Fitting a nanobody to the surface of YoeB

How does a small protein cover greasy side chains without stranding the charged ones beside them? That was the problem posed by YoeB, a putative bacterial mRNA interferase, where leucines and tyrosines lie among acidic and basic residues. Every structure, and every gain, loss or tie described here, was a computational estimate rather than a measurement.

The target sequence was: MKRERKRVAIFQPEFREDLRFWGKTERSAAIRVLDLIEAAMRDPLEGPGKPEPLRYLLAGCWSRRVTQEHRLVYRVTDEAIDFLQARYHY

The starting nanobody was: QVQLQESGGGLVQAGGSLRLSCAASAAIRSFSVVGWYRQAPGKERAAAAAALSNGRTYAADSVKGRFTISRDNAKNTVYLQMNSLKPEDTAVYYCAASHGLSDNLPYWGQGTQVTVSS

Numbering runs sequentially along each chain, with no antibody scheme. At the outset, the binder's Val33, Tyr37 and Ala47 lay against target Leu57, its CDR2 loop met Leu58 and Glu14, and its CDR3 reached Glu52, Leu54 and Tyr56.

We begin in CDR2, where methionine in place of Ala50 sent predicted affinity sharply down. The alanine had only grazed target Leu57 and Leu58, and the variant could not be placed reliably. Light contact evidently need not mean spare room.

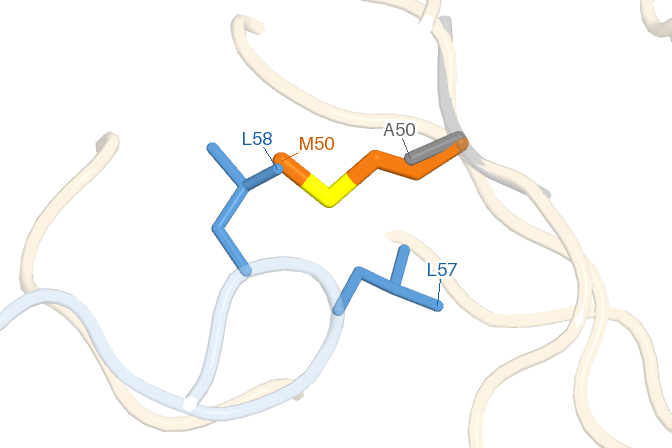
Methionine in place of Ala50 beside Leu57 and Leu58, with the old side chain gray, the new one orange and target residues blue. These views use one predicted model apiece and draw its polar contacts as dashes; the text goes by what most predictions agree on, which may be fewer bonds.

Isoleucine in place of Ser53, also in CDR2, seemed highly unfavorable to modelled binding. Serine had no consistent partner, and the variant had no dependable pose, so the contacts left this unexplained.

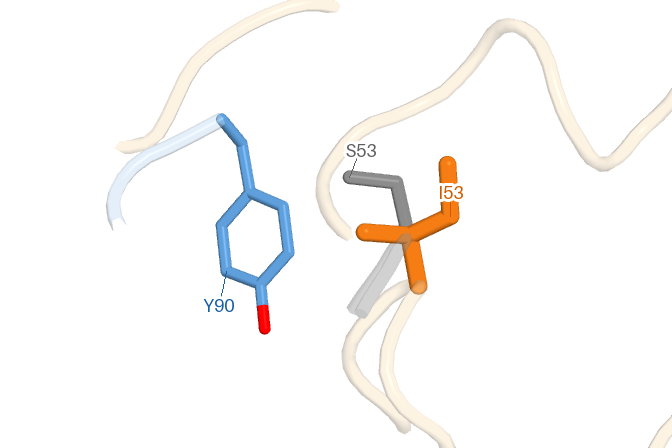
Isoleucine in place of Ser53, with target Tyr90.

With glycine in place of Leu101 in CDR3, the binder was expected to bind far more avidly, and the mutation was kept. Leucine's packing against target Leu54 and Leu58 gave way to a backbone hydrogen bond with Tyr88. Meanwhile, binder Asn54, Arg56 and Tyr58 gained contacts with target Glu14, Gln12 and Arg75, respectively. Removing the leucine perhaps let the whole binder settle differently.

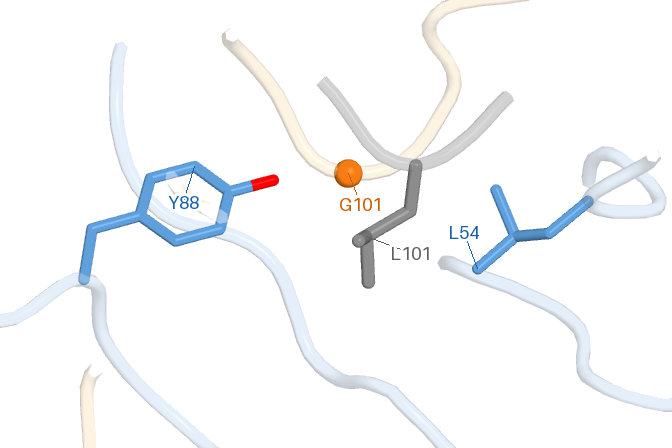
Glycine in place of Leu101, with target Leu54 and Tyr88.

With arginine introduced in place of Tyr58 in CDR2, computed affinity fell steeply. The ring had rested against target Leu58 and Arg75 while hydrogen bonding to the backbone of Ala59. No credible pose emerged, possibly because the mutation brought two positive charges together.

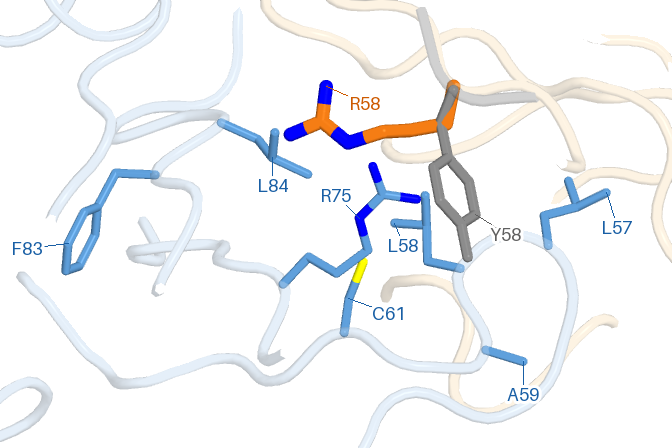
Arginine in place of Tyr58, with target Leu57, Leu58, Ala59 and Arg75.

Against the best design so far, aspartate in place of Gly100 was predicted to bind about equally well and was set aside. Both residues merely brushed target Tyr88, leaving the added CDR3 charge little to do.

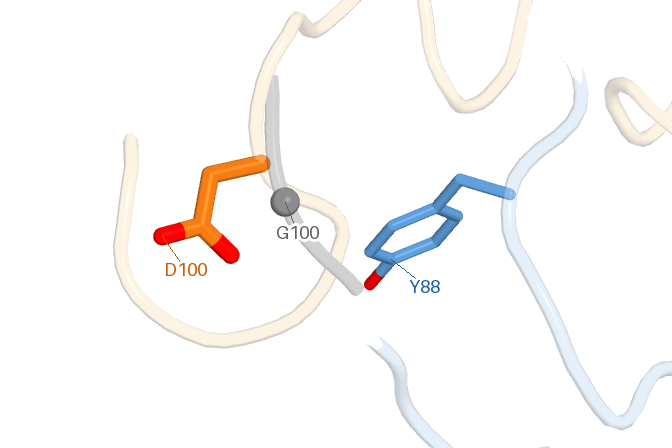
Aspartate in place of Gly100, with target Tyr88.

The variant with tyrosine in place of Arg56 in CDR2 bound better in the prediction and became the best design so far. Arginine had made a salt bridge to target Glu14 and a hydrogen bond to Gln12. Tyrosine surrendered both, but still packed against those residues and Leu84, and hydrogen bonded to Arg75. Although several contacts elsewhere shifted too, a broad ring apparently suited this patch better than a flexible cation.

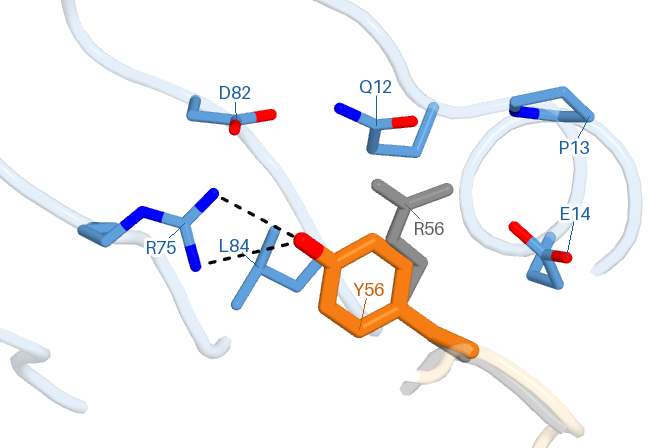
Tyrosine in place of Arg56, with target Gln12, Glu14, Arg75 and Leu84.

For isoleucine in place of Asp103 in CDR3, the affinity prediction pointed down. Aspartate had no regular partner, whereas isoleucine reached target Leu54. Other contacts came and went, with binder Gly101 and Tyr58 losing hydrogen bonds to target Tyr88 and Leu57. The new greasy contact may have cost a rearrangement.

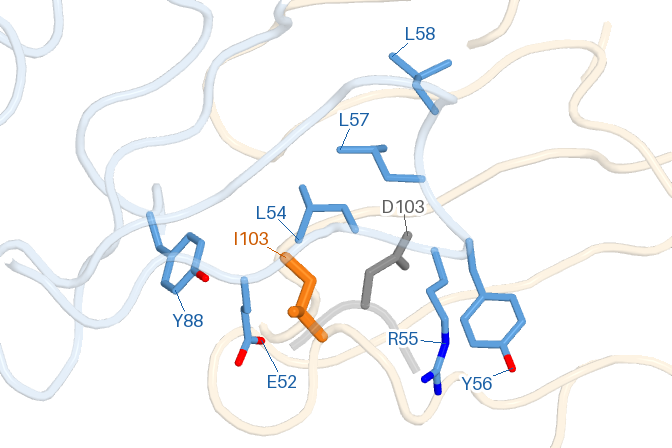
Isoleucine in place of Asp103, with target Leu54 and its neighbors.

Glycine in place of the same Asp103 seemed inconsequential for predicted binding and was not kept. It scarcely met target Arg55, and the tie suggested that the aspartate had contributed little.

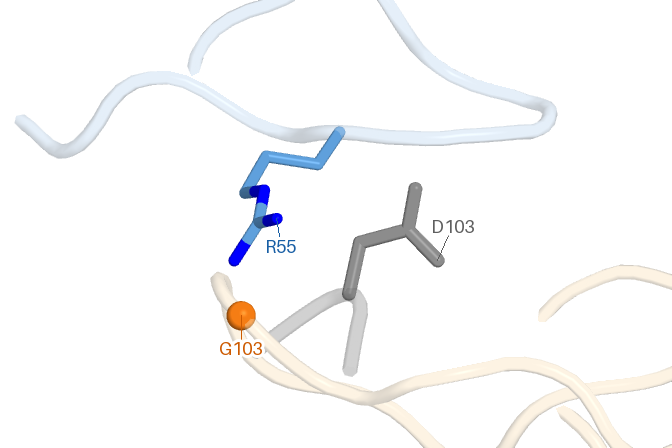
Glycine in place of Asp103, with target Arg55.

The binder with alanine in place of Ser32 in CDR1 was expected to bind about as avidly as the best design so far, which stood. Either small residue lay against target Tyr88, so the hydroxyl looked dispensable. Binder Gly101 lost its hydrogen bond to that tyrosine at no evident cost.

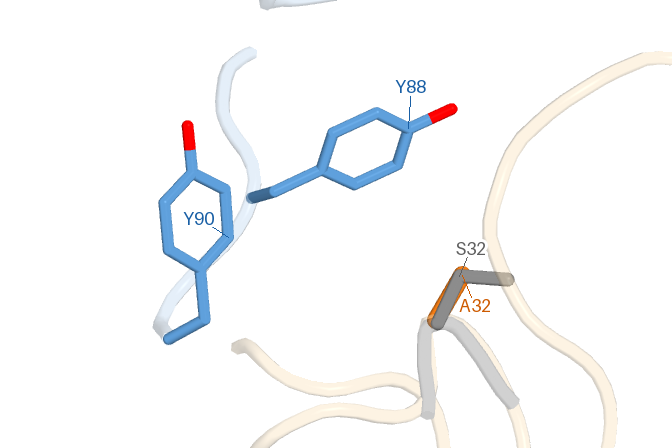
Alanine in place of Ser32, with target Tyr88 and Tyr90.

With tryptophan in place of Gly35 in CDR1, modelled affinity plunged. Glycine had sat just within reach of target Leu57, and the variant's position became uncertain. There was probably no space for an indole.

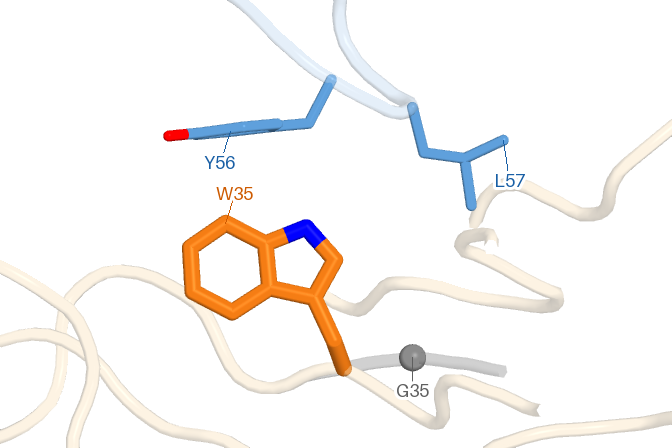
Tryptophan in place of Gly35, with target Tyr56 and Leu57.

Compared with the best design so far, tyrosine in place of Leu52 in CDR2 was predicted to bind far worse. Leucine had nestled against target Leu58 and Gln85. The variant found no convincing fit, perhaps because a longer, rigid ring could not occupy the same space.

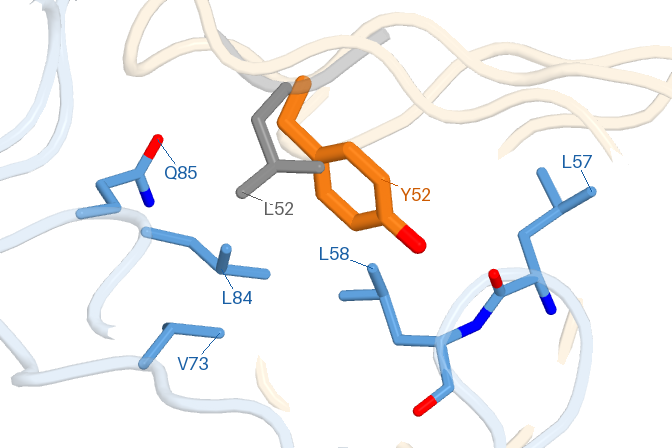
Tyrosine in place of Leu52, with target Leu58, Val73 and Gln85.

The variant with serine in place of Asn54 in CDR2 was computed to bind worse. Asparagine had hydrogen bonded to target Asp18 and the backbone of Leu84 while touching Glu14, Gln85 and His89. Serine bonded to Gln85 and still touched His89, but seemed too short to bridge helix and strand as the amide had.

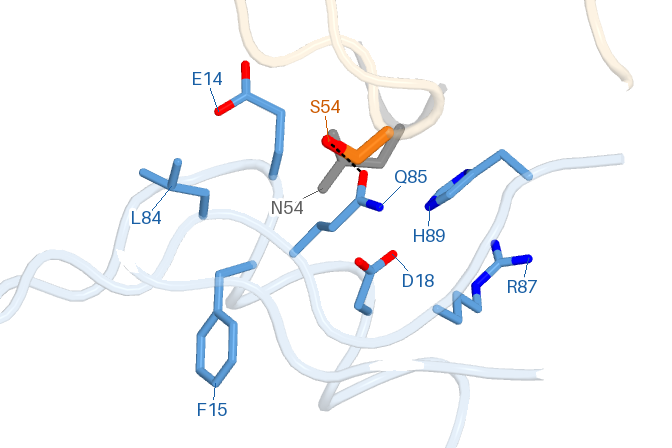
Serine in place of Asn54, with target Asp18, Leu84, Gln85 and His89.

Tryptophan in place of the binder's Tyr56 left the affinity prediction flat, and tyrosine stayed. The indole covered target Gln12, Glu14 and Leu84 and leaned on Arg75 without hydrogen bonding to it. Aromatic surface seemed to matter more than the hydroxyl.

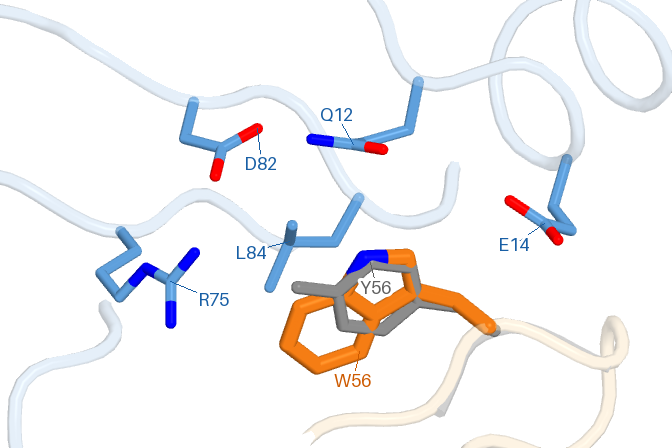
Tryptophan in place of binder Tyr56, with target Gln12, Glu14, Arg75 and Leu84.

Arginine in place of Ser32 appeared strongly unfavorable to computed binding. Serine had tucked against target Tyr88, but this variant yielded no trustworthy complex. Since alanine had been tolerated, bulk or charge was the likely trouble.

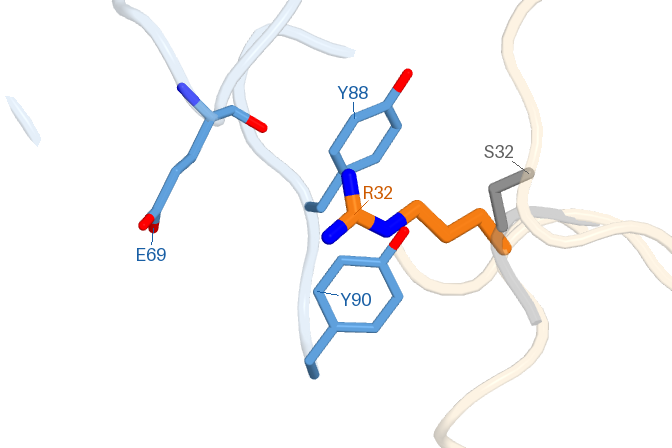
Arginine in place of Ser32, with target Glu69, Tyr88 and Tyr90.

With asparagine in place of its Tyr56, the binder was expected to bind much less avidly. Asparagine still touched target Gln12, Glu14 and Leu84, exchanged the Arg75 hydrogen bond for one to Leu84's backbone, and its neighbors even gained contacts. Presumably none of that replaced the area a ring had covered.

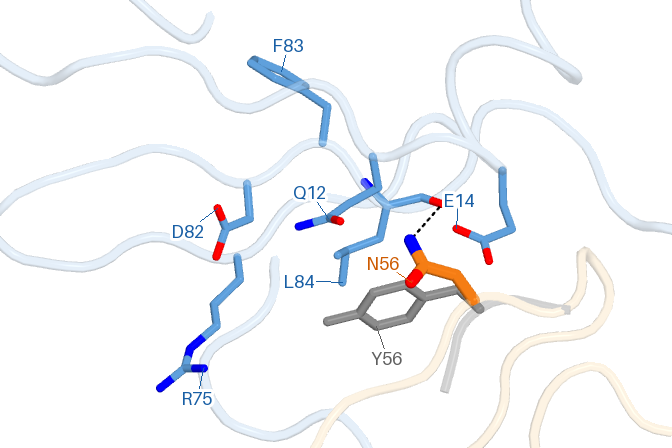
Asparagine in place of binder Tyr56, with target Gln12, Glu14, Arg75 and Leu84.

With glutamate in place of Leu105 in CDR3, predicted affinity rose, and the mutation was carried forward. Both side chains packed against target Tyr56, so the contacts did not explain the gain. A carboxylate might suit the vicinity of target Arg55, but no salt bridge appeared.

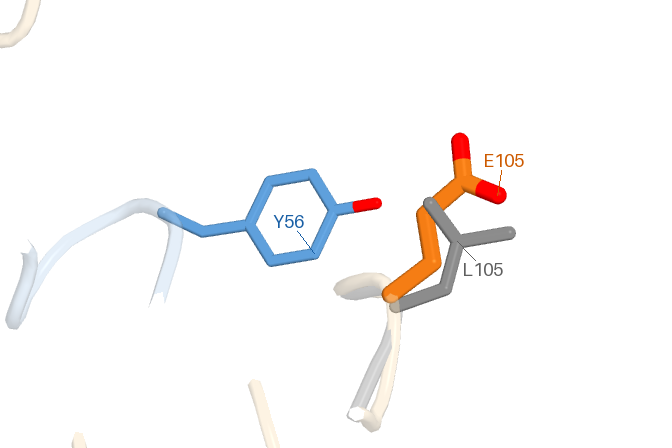
Glutamate in place of Leu105, with target Tyr56.

Against the best design so far, arginine in place of Gly101 was modelled to bind about equally well, and glycine remained. Glycine by then only skimmed target Leu54, and arginine skimmed Tyr90. The earlier gain thus seemed to reflect losing leucine's particular packing more than a need for smallness.

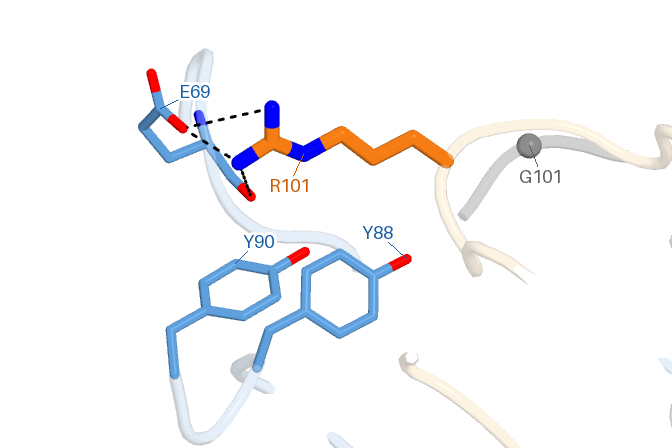
Arginine in place of Gly101, with target Glu69, Tyr88 and Tyr90.

The variant with aspartate in place of Asn54 was predicted to bind far worse. The amide's hydrogen bonds to target Asp18 and the Leu84 backbone had no counterpart, as no clear binding mode emerged. Aspartate has a similar shape but lacks the side-chain donor, and would probably be repelled by Glu14 and Asp18.

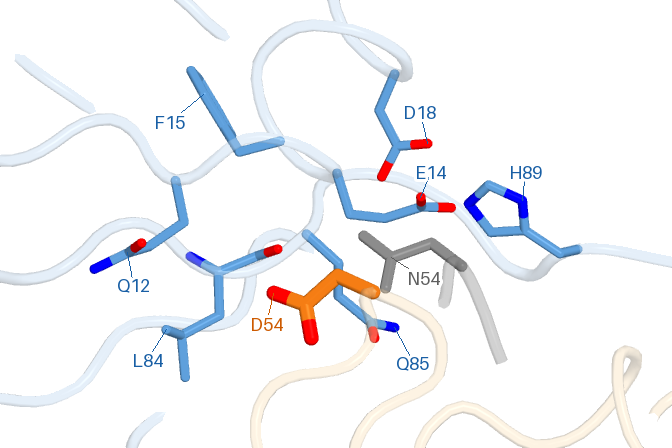
Aspartate in place of Asn54, with target Glu14, Asp18 and Leu84.

The best design overall carried glycine in place of Leu101, tyrosine in place of Arg56 and glutamate in place of Leu105. It was predicted to bind far better than the start, with a confidently modelled interface.

Its sequence was: QVQLQESGGGLVQAGGSLRLSCAASAAIRSFSVVGWYRQAPGKERAAAAAALSNGYTYAADSVKGRFTISRDNAKNTVYLQMNSLKPEDTAVYYCAASHGGSDNEPYWGQGTQVTVSS

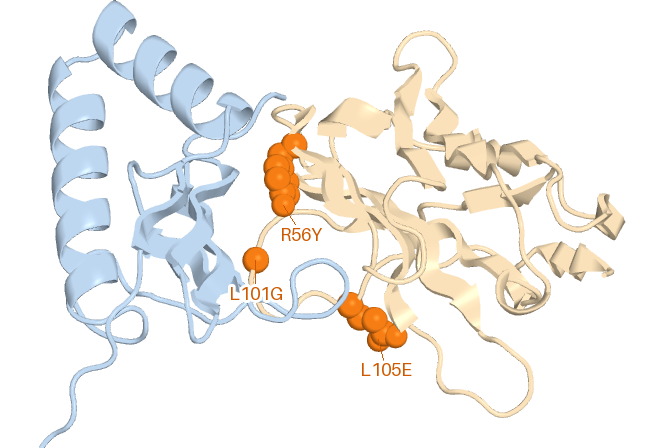
The final complex, with the target pale blue, the binder pale orange and the side chains that differ from the start as orange spheres.

So what did this target want? The predictions favored close cover of its Leu57 and Leu58 by binder Val33, Tyr37, Ala50 and Leu52, with Tyr37 and Tyr58 hydrogen bonding to the target backbone. In CDR2, they favored a large aromatic at binder position 56, over target Gln12, Glu14 and Leu84, and a neutral amide at 54, facing Asp18. Binder Ser53, which ended up hydrogen bonded to target Gln85 and His89, was best left alone. In CDR3, Ser102 bonded to target Glu52, while Glu105 and Pro106 lay against target Tyr56.

On the binder, the predictions argued against bulk at positions 32, 35, 50, 52 and 53, an acid at 54, arginine at 58, and the branched, greasy side chains seen at 101, 103 and 105. An added contact was no guarantee of better predicted binding.